Designing a nanobody against an archaeal helix-turn-helix protein

A phenylalanine on one of the target's helices marks the site, and all three CDR loops of the starting nanobody reach it. Beside it lie strands bearing arginines. The target is a helix-turn-helix type 11 domain-containing protein from an unclassified Candidatus Bathyarchaeota archaeon, and the sequence may represent just one domain. Every structure and binding effect here is inferred by computation, and none is observed in an experiment.

Target sequence: MSTAKLKKDVLKHLQAKPLSLAELAVVMGLKEKRVFRLLRSLFEGSEIAPLRGPDGARKYRTTTEEEKEAAKKAKEGDEEIDDDEDDEEDE

Starting nanobody, 117 residues: QVQLQESGGGLVQAGGSLRLSCAASGSIFSINIAGWYRQAPGKQRELVAVIHKAAPWQADSVKGRFTISRDNAKNTVYLQMDSLRPEDTAVYYCNAEDFDDDGDDYWGQGTQVTVSS

Computed backbone of the complex, before any changes:
Amino acid sequence: MSTAKLKKDVLKHLQAKPLSLAELAVVMGLKEKRVFRLLRSLFEGSEIAPLRGPDGARKYRTTTEEEKEAAKKAKEGDEEIDDDEDDEEDE
Amino acid sequence: QVQLQESGGGLVQAGGSLRLSCAASGSIFSINIAGWYRQAPGKQRELVAVIHKAAPWQADSVKGRFTISRDNAKNTVYLQMDSLRPEDTAVYYCNAEDFDDDGDDYWGQGTQVTVSS
Repeated sequence: MSTAKLKKDVLKHLQAKPLSLAELAVVMGLKEKRVFRLLRSLFEGSEIAPLRGPDGARKYRTTTEEEKEAAKKAKEGDEEIDDDEDDEEDE
Repeated sequence: QVQLQESGGGLVQAGGSLRLSCAASGSIFSINIAGWYRQAPGKQRELVAVIHKAAPWQADSVKGRFTISRDNAKNTVYLQMDSLRPEDTAVYYCNAEDFDDDGDDYWGQGTQVTVSS
């Protein structure tokens, strides 16, 4: 299963509502370590951002188009597009 | 270790403006997420604005009135608050974090903003 496909799945889940790392790992059937690497890649590409709830828990949301444009203008984003060999990173 | 110091709060009339500052000691600008949260009495703390990788975002309730910005040379994050309303009355908190350290973030002590009608 390709990393690019998994990133799209993460975004699909987050479009419905903000989710924590643990919640994403459960709905995707993946280990938290693997999901976090997907989230890091998406954050580097300005596709997601974290937020803190009243309880201090970190959740993730999708970015707006305005956020993506601002990030692109500030620097050239490095969004992972074709990263299929990265499926076996969880141990 | 990062320490955050907020300033710029106070009492202002409705329609007025304030500029909040959050000065960081340490490596806040190697910490790639900074934001402002607010908490009114009896309410939950809510996100007001965030800036990550130089991309600003403001919550719908304040969009068009509040602007977050960052000055890397001064290690400072700002919240420009215009067209203030009584419902903006709250303690405003600066927050900073590193994406790679999701269990650890930094908060300022808070600065009171009071908007009179």

Numbering runs sequentially along each chain and follows no antibody scheme. Each round mutates the nanobody and compares the result with the current lead, at first the starting design.

Round 1 changes His52 to Phe in CDR2 and Phe99 to Tyr in CDR3. His52 rests on the target's Phe43 and Ala49. Phe99 fills a largely hydrophobic pocket formed by the target's Phe36, Leu39, Arg40, Phe43, Ile48, Pro50 and Tyr60, and its backbone hydrogen-bonds to Arg58. The pair is predicted to compromise affinity severely. No reliable binding arrangement emerges. A hydroxyl may be unwelcome in the pocket, but the two mutations cannot be separated.

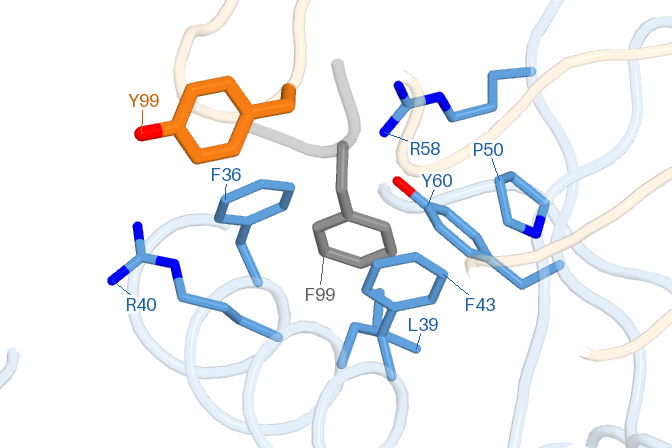
Phe99 to Tyr, laid onto the earlier design's pose near Phe36, Phe43 and Tyr60, with the old side chain gray, the new one orange and target residues blue. Here and below, any dashes link polar atoms that lie close in one sampled model; only those that persist from model to model count as bonds in the text.

Round 2 changes Lys53 to Arg in CDR2. The lysine makes a salt bridge and a backbone-directed hydrogen bond with the target's Glu44, close to the like charge of its Lys75. The prediction classes this mutant as strongly affinity-reducing. The model cannot place it with confidence. Since the charge is preserved, the broader guanidinium group may be the difficulty.

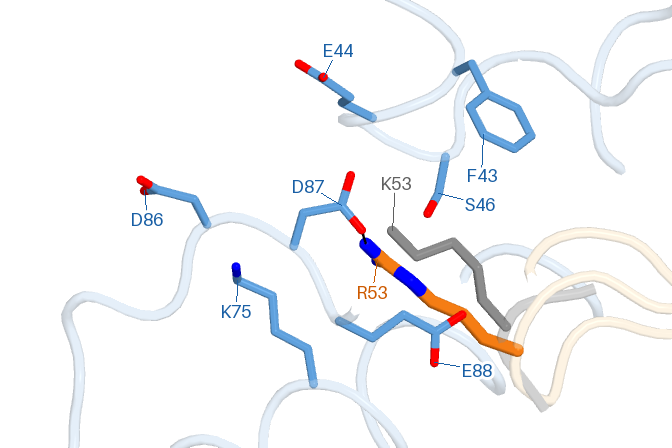
Lys53 to Arg, with the target's Phe43, Glu44, Ser46 and Lys75.

Round 3 changes Asp98 to Val in CDR3, where the aspartate meets the target's Arg58 through a backbone hydrogen bond. With valine, the modelled complex seems far more loosely bound. Its arrangement is uncertain, and the contacts do not explain why, since valine has the same backbone. Perhaps the aspartate helps shape the loop.

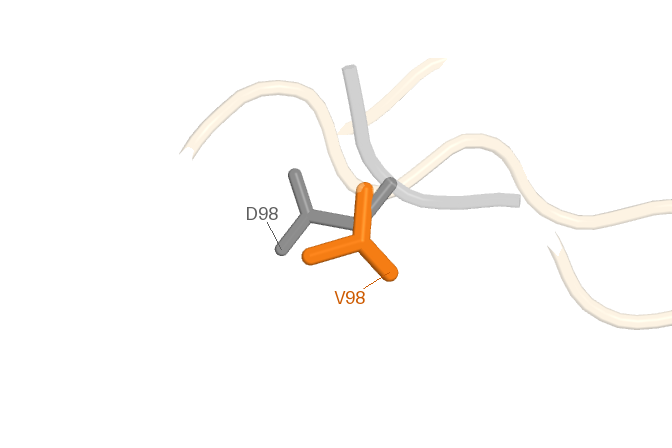
Asp98 to Val, with no target residue near enough to be drawn.

Round 4 changes Asp100 to Asn in CDR3. The aspartate forms a salt bridge with the target's Arg40. Relative to the current lead, the mutation makes the predicted interaction much weaker. No dependable pose remains. Asparagine is nearly the same size but neutral, which suggests that the charge matters.

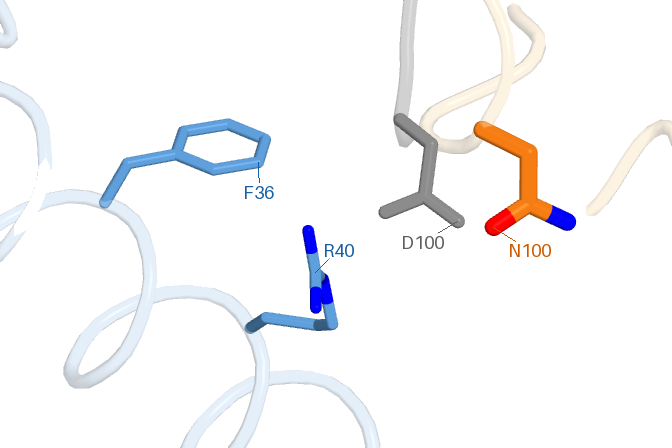
Asp100 to Asn, laid onto the earlier design's pose beside the target's Phe36 and Arg40.

Round 5 changes His52 to Tyr and Phe99 to Trp, enlarging the rings on either side of the target's Phe43. These mutations are expected to compromise affinity heavily. Again the model finds no convincing complex. Crowding is plausible, though neither ring can be singled out.

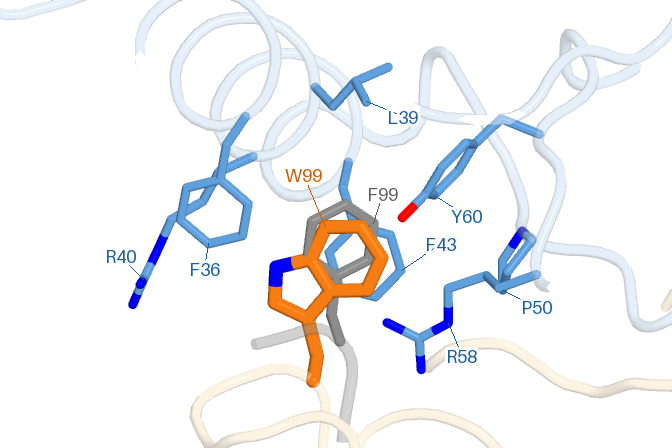
Phe99 to Trp, among the target's Phe36, Leu39, Arg40, Phe43 and Tyr60.

Round 6 changes Asp102 to Pro in CDR3. The aspartate lies against the target's Arg58, and its backbone hydrogen-bonds to the target's Arg52. This mutant is predicted to be affinity-enhancing and becomes the current lead. Proline keeps both interactions and also touches the target's Phe36. Its ring probably stiffens the loop while offering a nonpolar surface to the aromatic side chain.

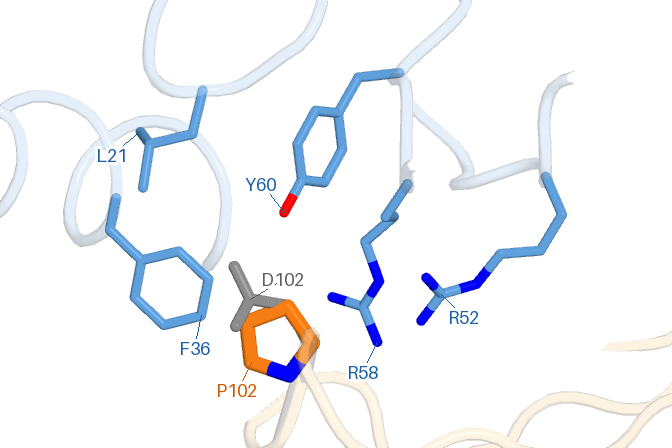
Asp102 to Pro, with the target's Phe36, Arg52, Arg58 and Tyr60.

Round 7 changes His52, which lies on the target's Phe43 and Ala49, to Trp. The computed complex seems more loosely bound, so histidine stays. Tryptophan keeps those partners, reaches the target's Ser46, Thr63, Glu67 and Ala71, and hydrogen-bonds to Glu67. This broader contact does not account for the loss.

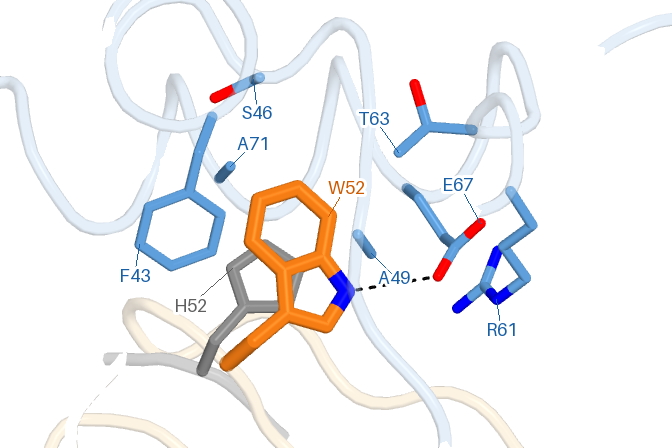
His52 to Trp, with the target's Phe43, Ser46, Ala49, Thr63, Glu67 and Ala71.

Round 8 changes Phe99 to Asn, replacing the ring in the pocket between the target's Phe36, Phe43 and Tyr60. Against the current lead, this makes the predicted interaction far weaker. The nanobody has no well-defined placement. A small polar amide would presumably leave the hydrophobic pocket poorly filled.

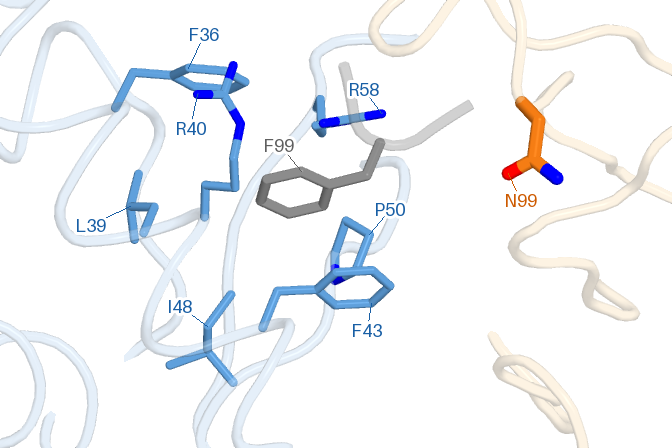
Phe99 to Asn, laid onto the earlier design's pose among the target's Phe36, Leu39, Phe43, Ile48 and Pro50.

Round 9 changes Trp57 to Phe in CDR2. The tryptophan leans on the target's Arg61 and Glu67. The mutation boosts predicted affinity and is carried forward with Pro102. Phenylalanine retains both partners and adds the target's Thr64. The smaller ring may settle more easily while still presenting a flat face to those long side chains.

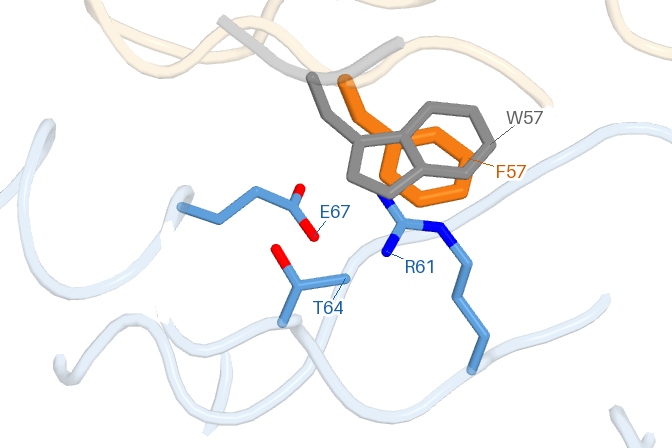
Trp57 to Phe, with the target's Arg61, Thr64 and Glu67.

Round 10 changes Phe57 to Ile and Asp100 to Glu. Phe57 touches the target's Arg61, Thr64 and Glu67, while Asp100 pairs with its Arg40. The double mutant is computed to be strongly affinity-reducing. The nanobody shifts. Ile57 now touches the target's Ala49 and Glu67, and Glu100 keeps the salt bridge and meets Phe36. The binder's Ile33 leaves the target's Pro50, and His52 loses Ala49 along with a hydrogen bond to Glu67 that it makes in the current lead. Either mutation could cause this displacement.

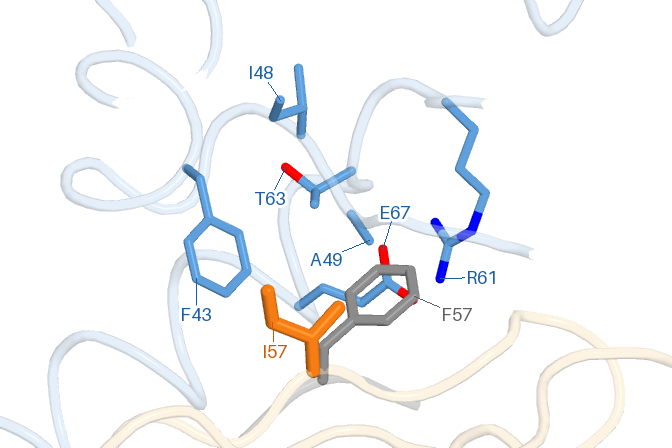
Phe57 to Ile, with the old binder laid onto the new pose near the target's Ala49, Arg61 and Glu67.

Round 11 changes His52 to Phe alone. The histidine contacts the target's Phe43 and Ala49 and hydrogen-bonds to its Glu67. With phenylalanine, the modelled complex seems much more loosely bound. The new ring keeps Phe43 and Ala49 and adds the target's Ser46 and Thr63, but it cannot donate a hydrogen bond. Losing the link to Glu67 is a likely cost.

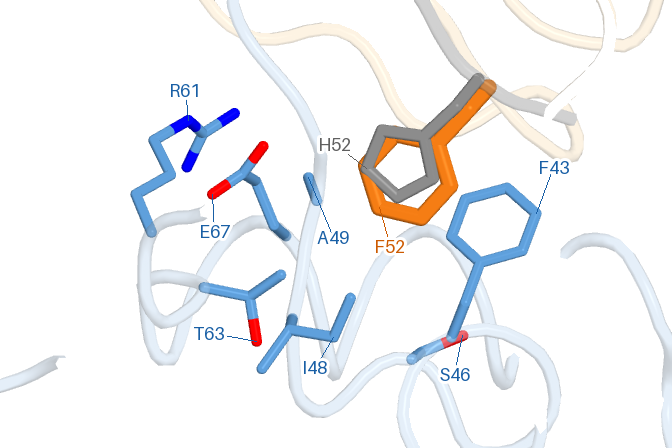
His52 to Phe, with the target's Phe43, Ser46, Ala49, Thr63 and Glu67.

Round 12 changes Phe99, in the pocket by the target's Phe36 and Phe43, to Trp alone. Relative to the current lead, the predicted interaction is weaker. Tryptophan touches the same pocket residues and keeps the backbone bond to the target's Arg58, but the binder's Pro102 loses contact with Phe36. The larger ring appears to fit at its neighbor's expense.

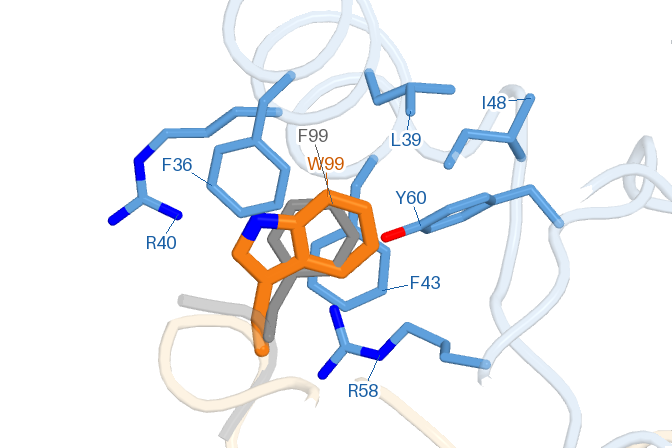
Phe99 to Trp, with the target's Phe36, Leu39, Arg40, Phe43, Ile48 and Tyr60.

Round 13 changes Pro102 to Gln. The proline sits against the target's Phe36 and Arg58, with a backbone bond to its Arg52. The mutation compromises predicted affinity. Glutamine preserves these contacts and adds a hydrogen bond to the target's Tyr60, while the binder's Lys53 loses one to the backbone of Phe43. Since proline outperforms both aspartate and glutamine, its rigidity may matter more than an extra polar interaction.

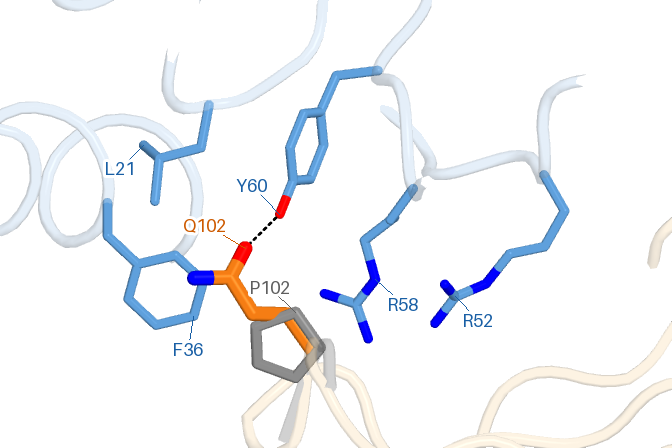
Pro102 to Gln, with the target's Phe36, Arg52, Arg58 and Tyr60.

Round 14 changes His52 to Trp and, in CDR3, Asp105 to Pro. His52 touches the target's Phe43, Ala49 and Glu67, and Asp105 forms a salt bridge with the target's Arg52. The prediction classes this mutant as affinity-enhancing, and both mutations join the current lead. Trp52 keeps the hydrogen bond to Glu67 and spreads onto the target's Ser46, Thr63 and Ala71. Pro105 gives up the salt bridge but still lies against Arg52. Elsewhere, the binder's Glu97 gains packing on Arg52 and its Leu47 on Leu51, while its Ile33 leaves Phe43.

Recall that Trp52 alone fares worse in round 7, when position 57 still holds tryptophan. Pro105 may help by stiffening CDR3, or Phe57 may better accommodate Trp52. No variant isolates either explanation.

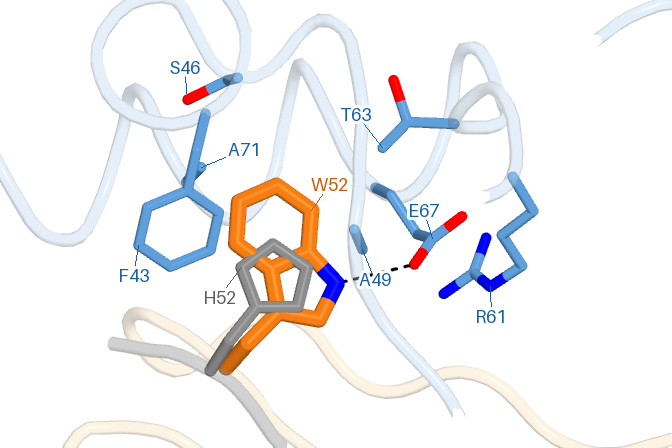
His52 to Trp, among the target's Phe43, Ser46, Ala49, Thr63, Glu67 and Ala71.

Round 15 changes Asp100, the partner of the target's Arg40, to Thr. With threonine, the computed complex seems more loosely bound. The side chain only grazes the target's Phe36 and Arg40. The binder's Ile33 regains Phe43 and its Asp101 adds a backbone bond to Arg58, while its Glu97 loses packing on Arg52. As with asparagine, the missing salt bridge is the likely cause.

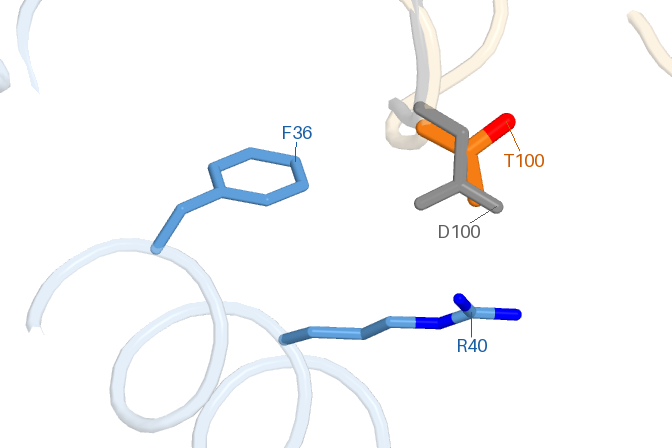
Asp100 to Thr, beside the target's Phe36 and Arg40.

Round 16 changes Trp52 to Tyr. The tryptophan spans the target's surface from Phe43 to Ala71 and hydrogen-bonds to Glu67. The predicted interaction is neither stronger nor weaker, so the current lead stands. Tyrosine covers less, touching the target's Phe43, Ala49 and Glu67, but keeps the hydrogen bond, and the binder's Ile33 returns to Phe43. In this setting, a ring with a donor seems to suffice.

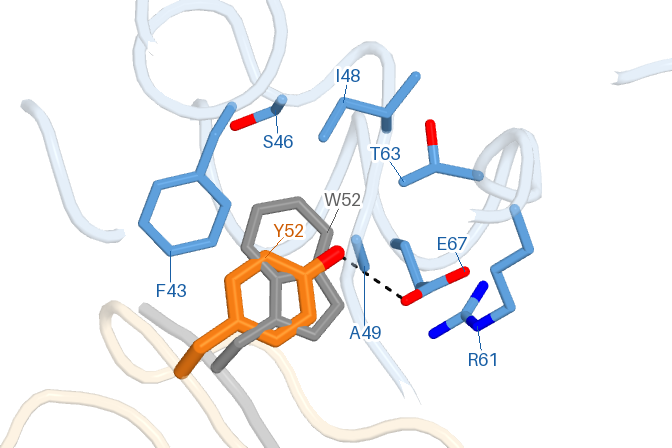
Trp52 to Tyr, with the target's Phe43, Ala49, Thr63 and Glu67.

Round 17 changes Pro56 to Lys in CDR2, where proline just brushes the target's Glu67 and Ala70. The mutation is expected to spare affinity and is not carried forward. Lysine only skims Glu67, and the binder's Ile33 again meets Phe43. The position probably lies too near the edge for the added charge to count.

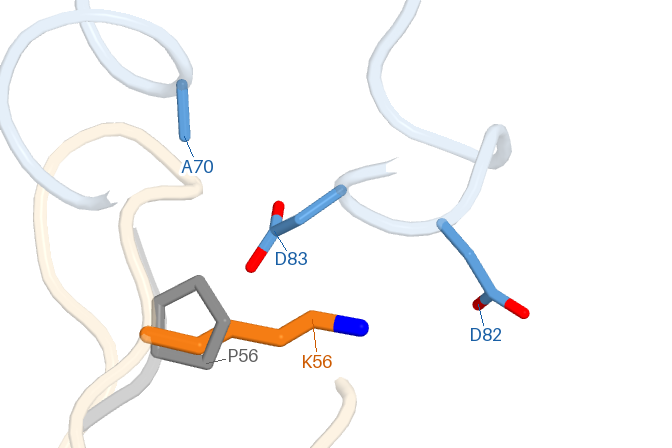
Pro56 to Lys, with the target's Ala70, Asp82 and Asp83.

Round 18 changes Pro56, lightly touching the target's Glu67 and Ala70, to Arg, and Phe99, in the hydrophobic pocket, to Trp. This mutant is predicted to be affinity-reducing. Arg56 makes only glancing contact with Glu67, and Trp99 retains the pocket contacts. The result agrees with the cost of Trp99 in round 12, though the arginine's own effect is untested.

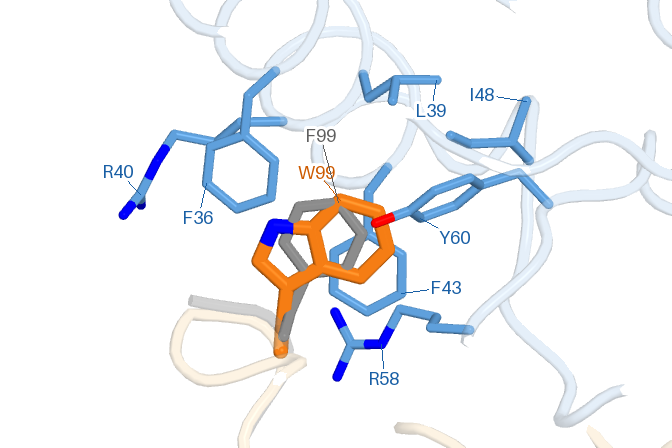
Phe99 to Trp, surrounded by the target's Phe36, Leu39, Arg40, Phe43, Ile48 and Tyr60.

The best design overall comes from round 14 and carries His52 to Trp, Trp57 to Phe, Asp102 to Pro and Asp105 to Pro. It is predicted to bind far better than the start, with a confidently modelled interface.

Final nanobody: QVQLQESGGGLVQAGGSLRLSCAASGSIFSINIAGWYRQAPGKQRELVAVIWKAAPFQADSVKGRFTISRDNAKNTVYLQMDSLRPEDTAVYYCNAEDFDDPGDPYWGQGTQVTVSS

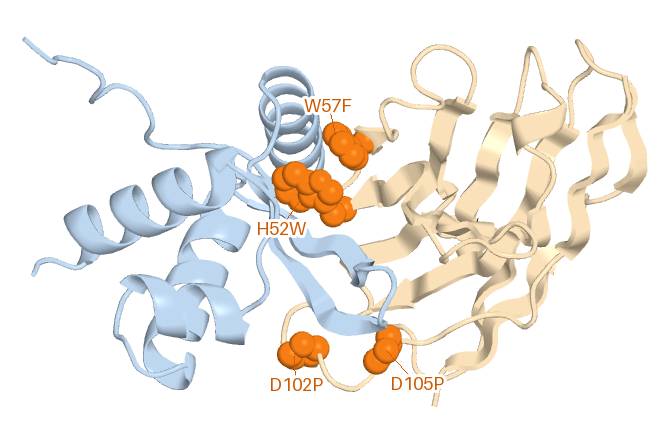
The whole final complex, with the target pale blue, the binder pale orange and side chains that differ from the start as orange spheres.

For this target, the predictions favor phenylalanine at binder position 99, in the pocket by the target's Phe36 and Phe43, with Asp100 alongside to pair with Arg40. They favor keeping Asp98 and placing proline at 102, where CDR3 makes backbone bonds to the target's Arg58 and Arg52. Glu97 forms salt bridges with both arginines, and framework residues Tyr37 and Trp107 rest on Arg52, though none of these three is varied. In CDR2, they favor Lys53 near the target's Glu44, Phe57 against its Arg61 and Thr64, and a ring at 52 that can hydrogen-bond to its Glu67. Tryptophan and tyrosine serve about equally there in the presence of Phe57 and Pro105, and Pro105 is supported only in that combination.

The predictions argue against a larger or a small polar residue at 99, a neutral one at 100, valine at 98, arginine at 53 and phenylalanine at 52. Positive charge at 56 brings no modelled benefit, and extra contacts alone are a poor guide to predicted affinity.